Client: The target is a type II toxin-antitoxin system RelE/ParE family toxin from Collinsella tanakaei.

Target sequence: MSWKVRASAAFWATVRPFKMAYPEREYLAIIKTIREAITELEQYGCVRETGWSEHRLAESPFDDGNHFEFHIHDDDVLVVYFKRTSNRTIRMVGVYSHSTIPSN

Starting minibinder sequence: LSREEREYLRGNKKAADALEVRLIDLFHELERMIEEGASRRALLRKLREIKETFEMFLVAATDPSWRYERRVIRAEIRAIDALIN

Consultant: All the structures and changes in binding discussed here are computed predictions, not experimental observations.

Client: What does p.Asp17Thr/p.Glu69Pro/p.Glu76Met do to the binder?

Consultant: It is predicted to be severely damaging compared with the starting design, our reference, and yields no reliable complex. In the reference, binder Asp17 hydrogen-bonds to target Ser86, while binder Glu69 forms salt bridges with target Arg84 and Arg91, and binder Glu76 with target Arg6. Losing these acids, or distorting helix 4 with proline, could be responsible.

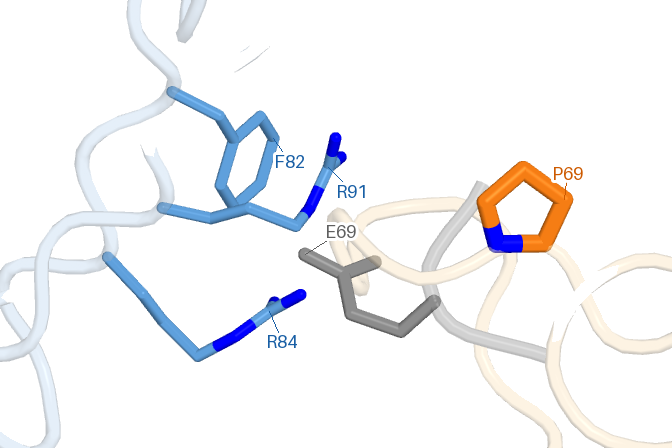
p.Glu69Pro is overlaid on the reference pose by target Phe82, Arg84 and Arg91, with the old side chain gray, the new one orange and target residues blue. These views use one predicted model apiece and draw its polar contacts as dashes; a bond that most other predictions lack is treated as absent in the text.

Client: What about p.Glu69Phe/p.Val72Phe/p.Glu76Leu?

Consultant: This too is predicted to be highly damaging, with no dependable placement. Binder Val72 only grazes target Arg6 in the reference, whereas both glutamates pair with target arginines. Hydrophobic bulk probably cannot replace that charge pairing.

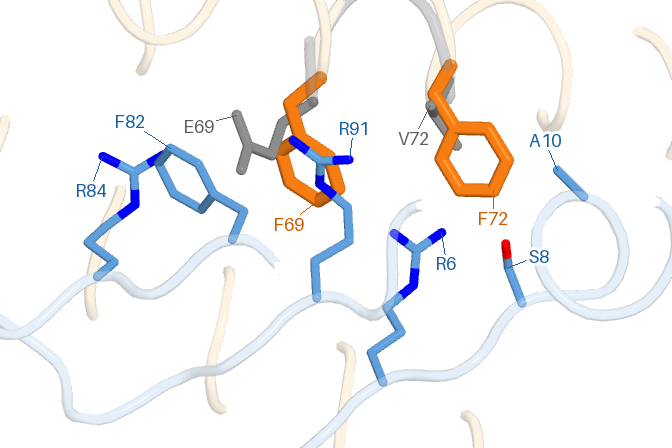
p.Glu69Phe/p.Val72Phe is laid onto the reference pose near target Arg6, Phe82, Arg84 and Arg91.

Client: How does p.Asp63Ser fare?

Consultant: It is predicted to be tolerated, with essentially no change, so the reference stays. Neither side chain at this binder loop position makes a lasting contact with the target.

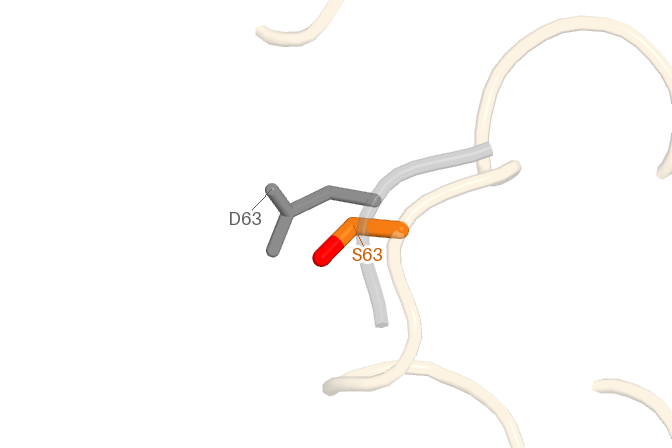
p.Asp63Ser is shown with no target residue near enough to draw.

Client: And p.His28Arg/p.Leu58Val/p.Tyr68Ile?

Consultant: That design is predicted to be strongly advantageous and becomes the reference. On binder helix 2, His28 hardly reaches target Val5, but arginine hydrogen-bonds to that residue's backbone and pairs with target Glu42, despite the like charge of target Lys4 nearby. Binder Glu31 also gains a salt bridge to target Arg6. Binder position 58 stays off the interface, and position 68 loses most of its contact with target Arg91. The new arginine is the likeliest contributor, though its effect is not isolated.

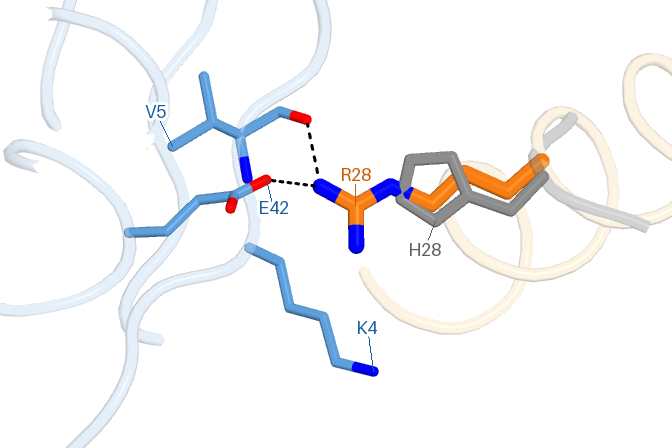
p.His28Arg appears with target Lys4, Val5 and Glu42.

Client: What happens with p.Phe27His/p.Ser65His?

Consultant: The pair is predicted to be very damaging. Binder Phe27 rests against target Arg6; histidine does not, and the salt bridge from binder Glu31 goes too. In the binder's loop, His65 keeps one hydrogen bond to target Arg84 but loses the backbone one. Either site could account for the decline.

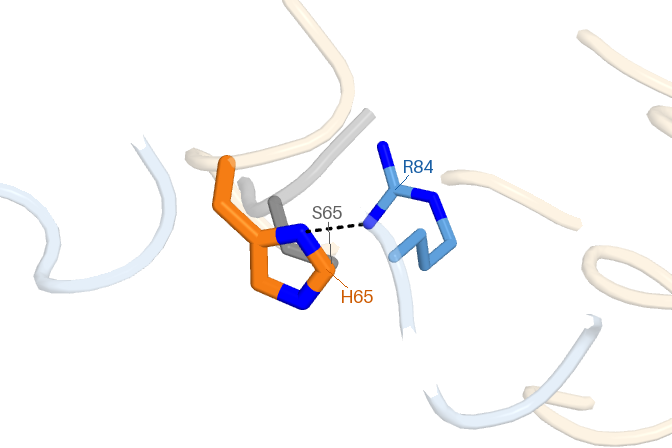
p.Ser65His is drawn beside target Arg84.

Client: What about p.Glu76Val alone?

Consultant: It is predicted to be severely damaging, leaving no trustworthy complex. On binder helix 4, Glu76 forms a salt bridge with target Arg6 and a hydrogen bond with target Ser8. Valine's side chain can make neither and suits helices less well, which may explain why one mutation costs so much.

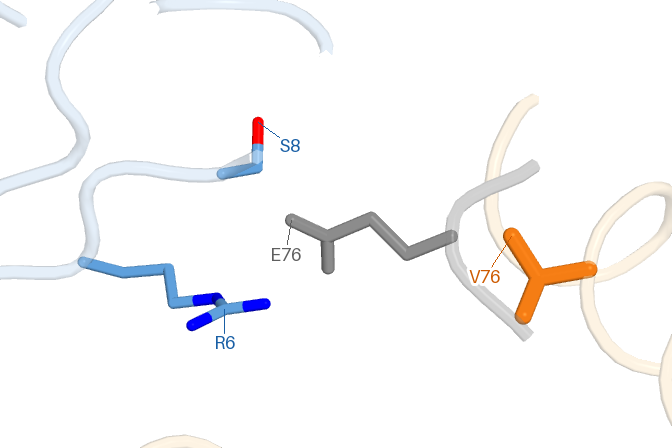
p.Glu76Val is overlaid on the reference pose beside target Arg6 and Ser8.

Client: And p.Glu20Asp/p.Ile24Arg/p.Glu69Ser?

Consultant: A strongly damaging effect is predicted, and the binder's placement becomes uncertain. In the reference, binder Ile24 lies against target Lys4, Arg6 and Thr89, and both glutamates pair with target Arg84. Adding positive charge to this basic surface while removing one acid and shortening another plausibly spoils the match.

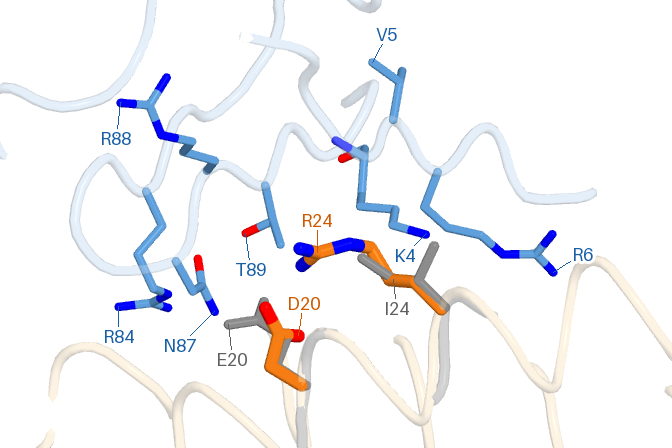
p.Glu20Asp/p.Ile24Arg is laid onto the reference pose near target Lys4, Arg6, Arg84, Asn87 and Thr89.

Client: How does p.Asp17Asn/p.Glu31Ala/p.Ile68Leu compare?

Consultant: It is predicted to be damaging. Binder Asn17 preserves the contacts with target Ser86 and Asn87, and binder Leu68 gains packing against target Arg91. Binder Ala31, however, gives up the salt bridge to target Arg6, making it the main suspect of the three.

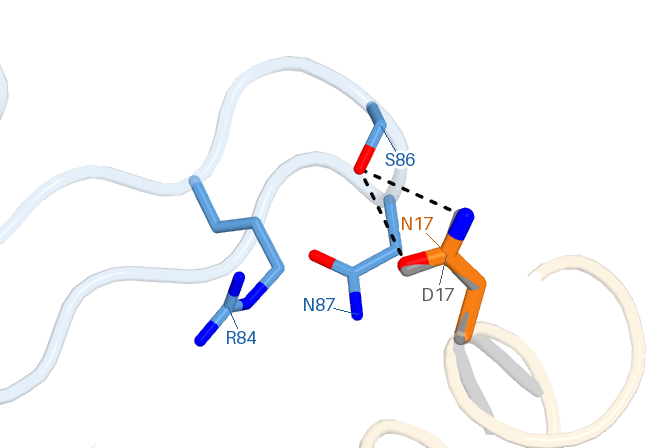
p.Asp17Asn appears with target Arg84, Ser86 and Asn87.

Client: What does p.Glu69Gln do?

Consultant: This mutation is predicted to be damaging. Glutamine still leans on target Phe82, but the salt bridges to target Arg84 and Arg91 give way to a hydrogen bond with the latter. Binder Arg28 also loses target Glu42, and binder Ser65 its bonds to target Arg84, despite some new packing elsewhere. Since the shape barely changes, charge appears to matter here.

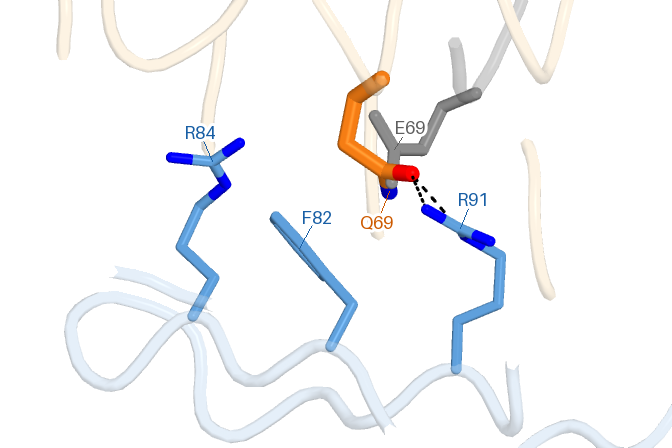
p.Glu69Gln is shown among target Phe82, Arg84 and Arg91.

Client: And p.Asp17Leu?

Consultant: Leucine is predicted to be tolerated, about level with the reference, and is not carried forward. This helix 2 position retains its packing against target Ser86 and Asn87 and its backbone hydrogen bond to the latter. The lost hydrogen bond to target Ser86 therefore seems dispensable.

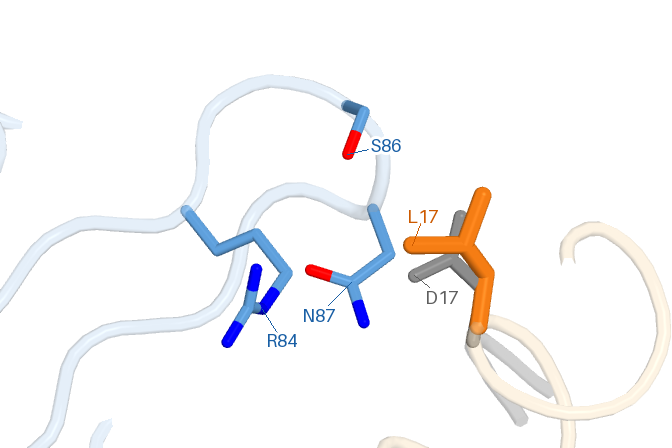
p.Asp17Leu is drawn near target Arg84, Ser86 and Asn87.

Client: What comes of p.Ile24Gln/p.Trp66Gly?

Consultant: Together they are predicted to be highly damaging, with no credible bound arrangement. Glutamine puts a polar group where binder Ile24 meets target Lys4, Arg6 and Thr89. Glycine removes the ring that binder Trp66 lays against target Arg84, and may loosen the loop. Both could contribute.

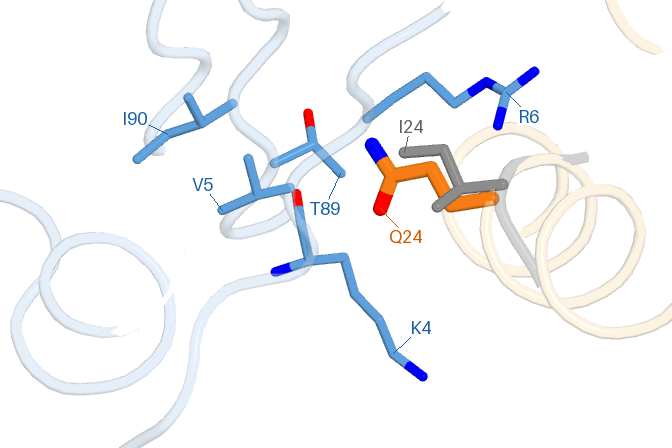
p.Ile24Gln is overlaid on the reference pose by target Lys4, Arg6 and Thr89.

Client: How about p.Asp17His/p.Val21His/p.Trp66Glu?

Consultant: This design is predicted to be very damaging and cannot be placed reliably. In the reference, binder Val21 fits against target Lys4 and Asn87, where histidine may be too bulky, and binder Trp66 covers target Arg84. Since binder position 17 accepts leucine, I suspect those two sites more, although histidine could behave differently there.

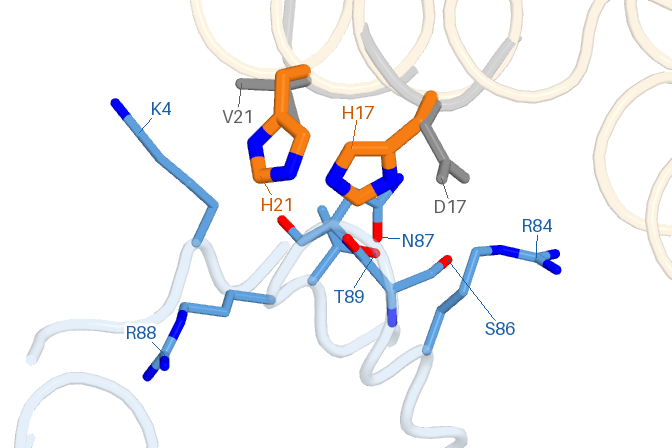
p.Asp17His/p.Val21His is laid onto the reference pose near target Lys4, Ser86 and Asn87.

Client: What about p.Glu20Asp on its own?

Consultant: It is predicted to be advantageous and gives us a new reference. Binder Glu20 pairs with target Arg84 and hydrogen-bonds to target Asn87. Aspartate keeps that hydrogen bond, adds one to target Thr89 and switches its salt bridge to target Arg91, which binder Ile24 now touches. The shorter acid seems to fit better, even though binder Glu69 loses its bridge to that arginine and binder Ser65 loses one bond to target Arg84. The earlier triple containing this mutation thus probably suffers from its other changes.

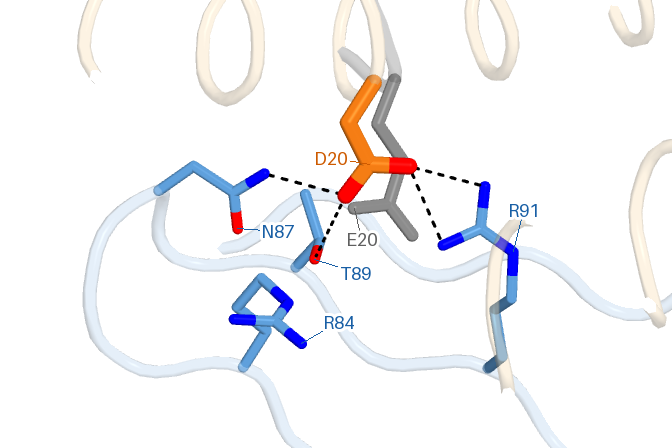
p.Glu20Asp appears with target Arg84, Asn87, Thr89 and Arg91.

Client: And p.Asp25Leu/p.Arg28Pro?

Consultant: The combination is predicted to be severely damaging, with no well-defined complex. It removes binder Asp25's salt bridge to target Lys4 and binder Arg28's links to target Val5 and Glu42. Proline, which lacks a backbone amide hydrogen, may also disrupt helix 2.

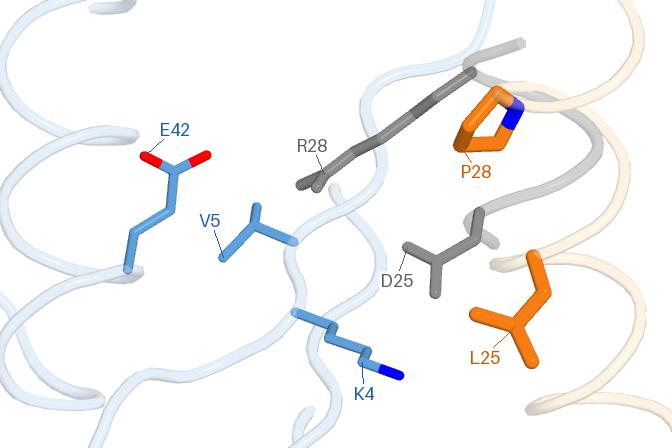
p.Asp25Leu/p.Arg28Pro is shown with target Lys4, Val5 and Glu42.

Client: How does p.Asp20Asn/p.Val21Ala/p.Arg28Val fare?

Consultant: It is predicted to be damaging. Binder Asn20 reduces the salt bridge with target Arg91 to a hydrogen bond, binder Ala21 touches target Lys4 but no longer target Asn87, and binder Val28 has no persistent contact. Each gives something up, so the cost may be shared.

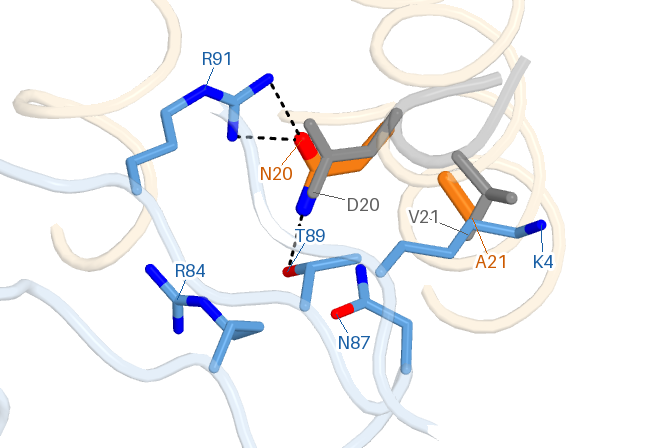
p.Asp20Asn/p.Val21Ala is drawn by target Lys4, Asn87, Thr89 and Arg91.

Client: What does p.Arg28Tyr/p.Glu69Ile/p.Ile73Leu do?

Consultant: A damaging result is predicted. Binder Tyr28 trades arginine's polar links for packing against target Lys4, binder Ile69 cannot pair with target Arg84, and binder Leu73 only brushes target Arg91, where isoleucine packs. The binder shifts, its Asp17 leaving target Ser86 for target Arg84. Packing apparently does not make up for the lost polar contacts.

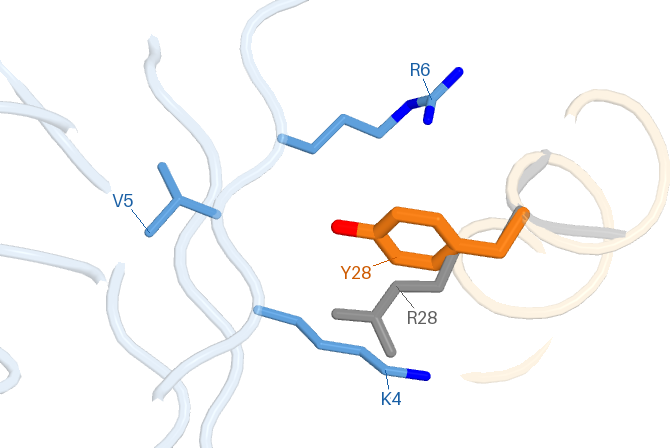
p.Arg28Tyr appears near target Lys4, Val5 and Arg6, with the old binder laid onto the new pose.

Client: And p.Phe27Ala/p.Glu69Asp/p.Glu76Met?

Consultant: These are predicted to be strongly damaging, leaving the bound position unresolved. Target Arg6 is deprived of both binder Phe27's ring and binder Glu76's charge, a plausible cause. Binder Asp69 remains acidic, but whether it could still reach target Arg84 is unknown.

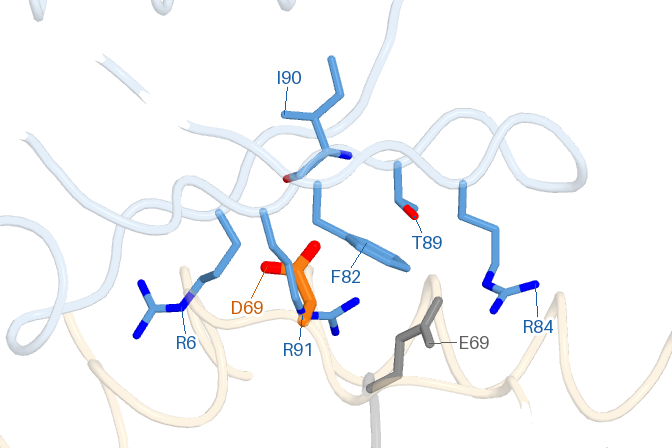
p.Glu69Asp is overlaid on the reference pose by target Phe82, Arg84 and Arg91.

Client: What about p.Ile24Glu?

Consultant: It is predicted to be highly damaging. Glutamate forms salt bridges with target Arg6 and Arg91, but loses isoleucine's packing against target Arg6 and Thr89. The binder shifts, and its Asp17 loses hydrogen bonds to target Ser86 and Asn87. Even on a basic surface, this spot seems to need a nonpolar side chain.

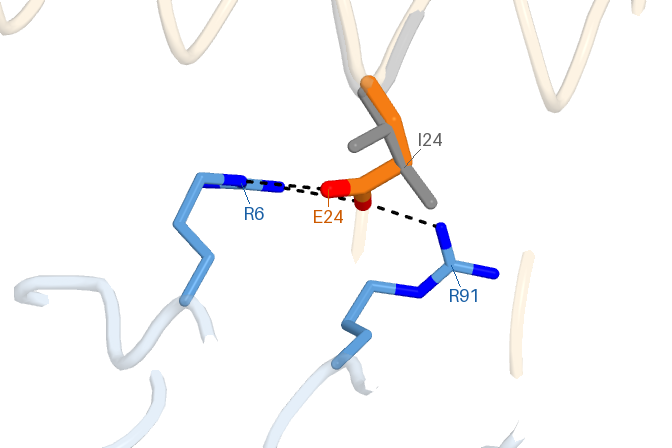
p.Ile24Glu is shown by target Arg6 and Arg91, with the old binder laid onto the new pose.

Client: How does p.Thr62Pro/p.Ile68Tyr compare?

Consultant: It is predicted to be advantageous and becomes the reference. Binder Ile68 touches target Phe82, while the restored tyrosine lies against both that ring and target His67. Binder position 62 has no stable target contact either way, though proline might stiffen its loop. Broader aromatic packing is a reasonable explanation, but the two effects cannot be separated.

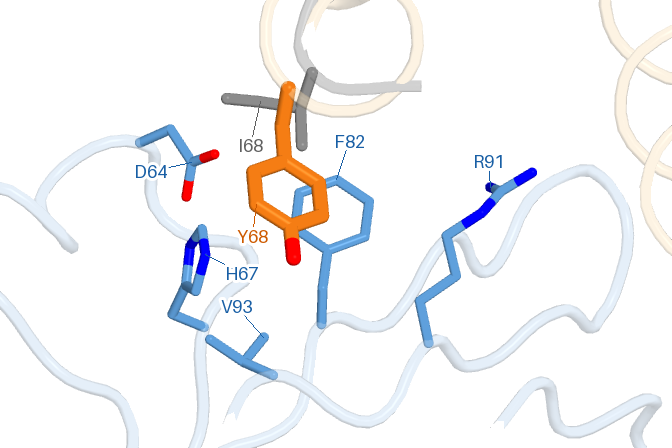
p.Ile68Tyr appears with target Asp64, His67, Phe82, Arg91 and Val93.

Client: Which design is best overall?

Consultant: This reference, which is predicted to be strongly advantageous over the start. It carries p.Glu20Asp/p.His28Arg/p.Leu58Val/p.Thr62Pro, with binder position 68 back at tyrosine.

Final sequence: LSREEREYLRGNKKAADALDVRLIDLFRELERMIEEGASRRALLRKLREIKETFEMFVVAAPDPSWRYERRVIRAEIRAIDALIN

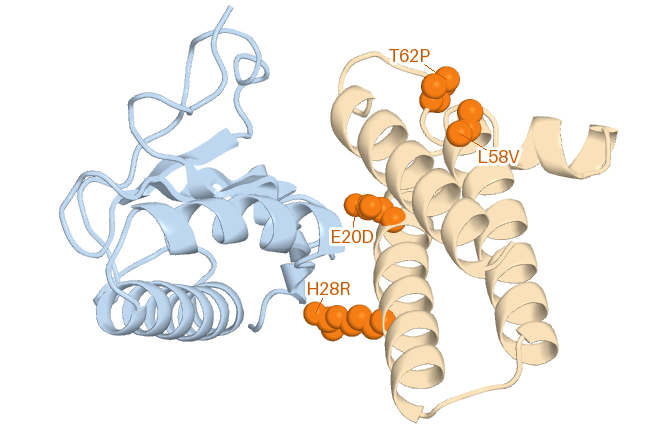
The whole final complex shows the target in pale blue and the binder in pale orange, with side chains that differ from the start as orange spheres.

Client: So what does this target want from a binder?

Consultant: The predictions favor acids placed around a nonpolar center. Binder Asp20, Asp25 and Glu69 pair with target Arg91, Lys4 and Arg84 respectively, while binder Glu31 and Glu76 share target Arg6. Single mutations most directly support the binder's short acid at 20, glutamates at 69 and 76, and isoleucine at 24.

Combined mutations suggest keeping the packing from binder Val21, Phe27, Trp66, Tyr68 and Ile73. They also favor binder Arg28, which still bonds to the backbone of target Val5 in the final model, although its bridge to target Glu42 is absent there. Binder positions 17 and 63 allow some variation.

The predictions argue against neutralizing the acids that pair with target arginines, putting polar or charged residues at binder position 24, stripping away the aromatic contacts, or introducing proline into the contacting helices.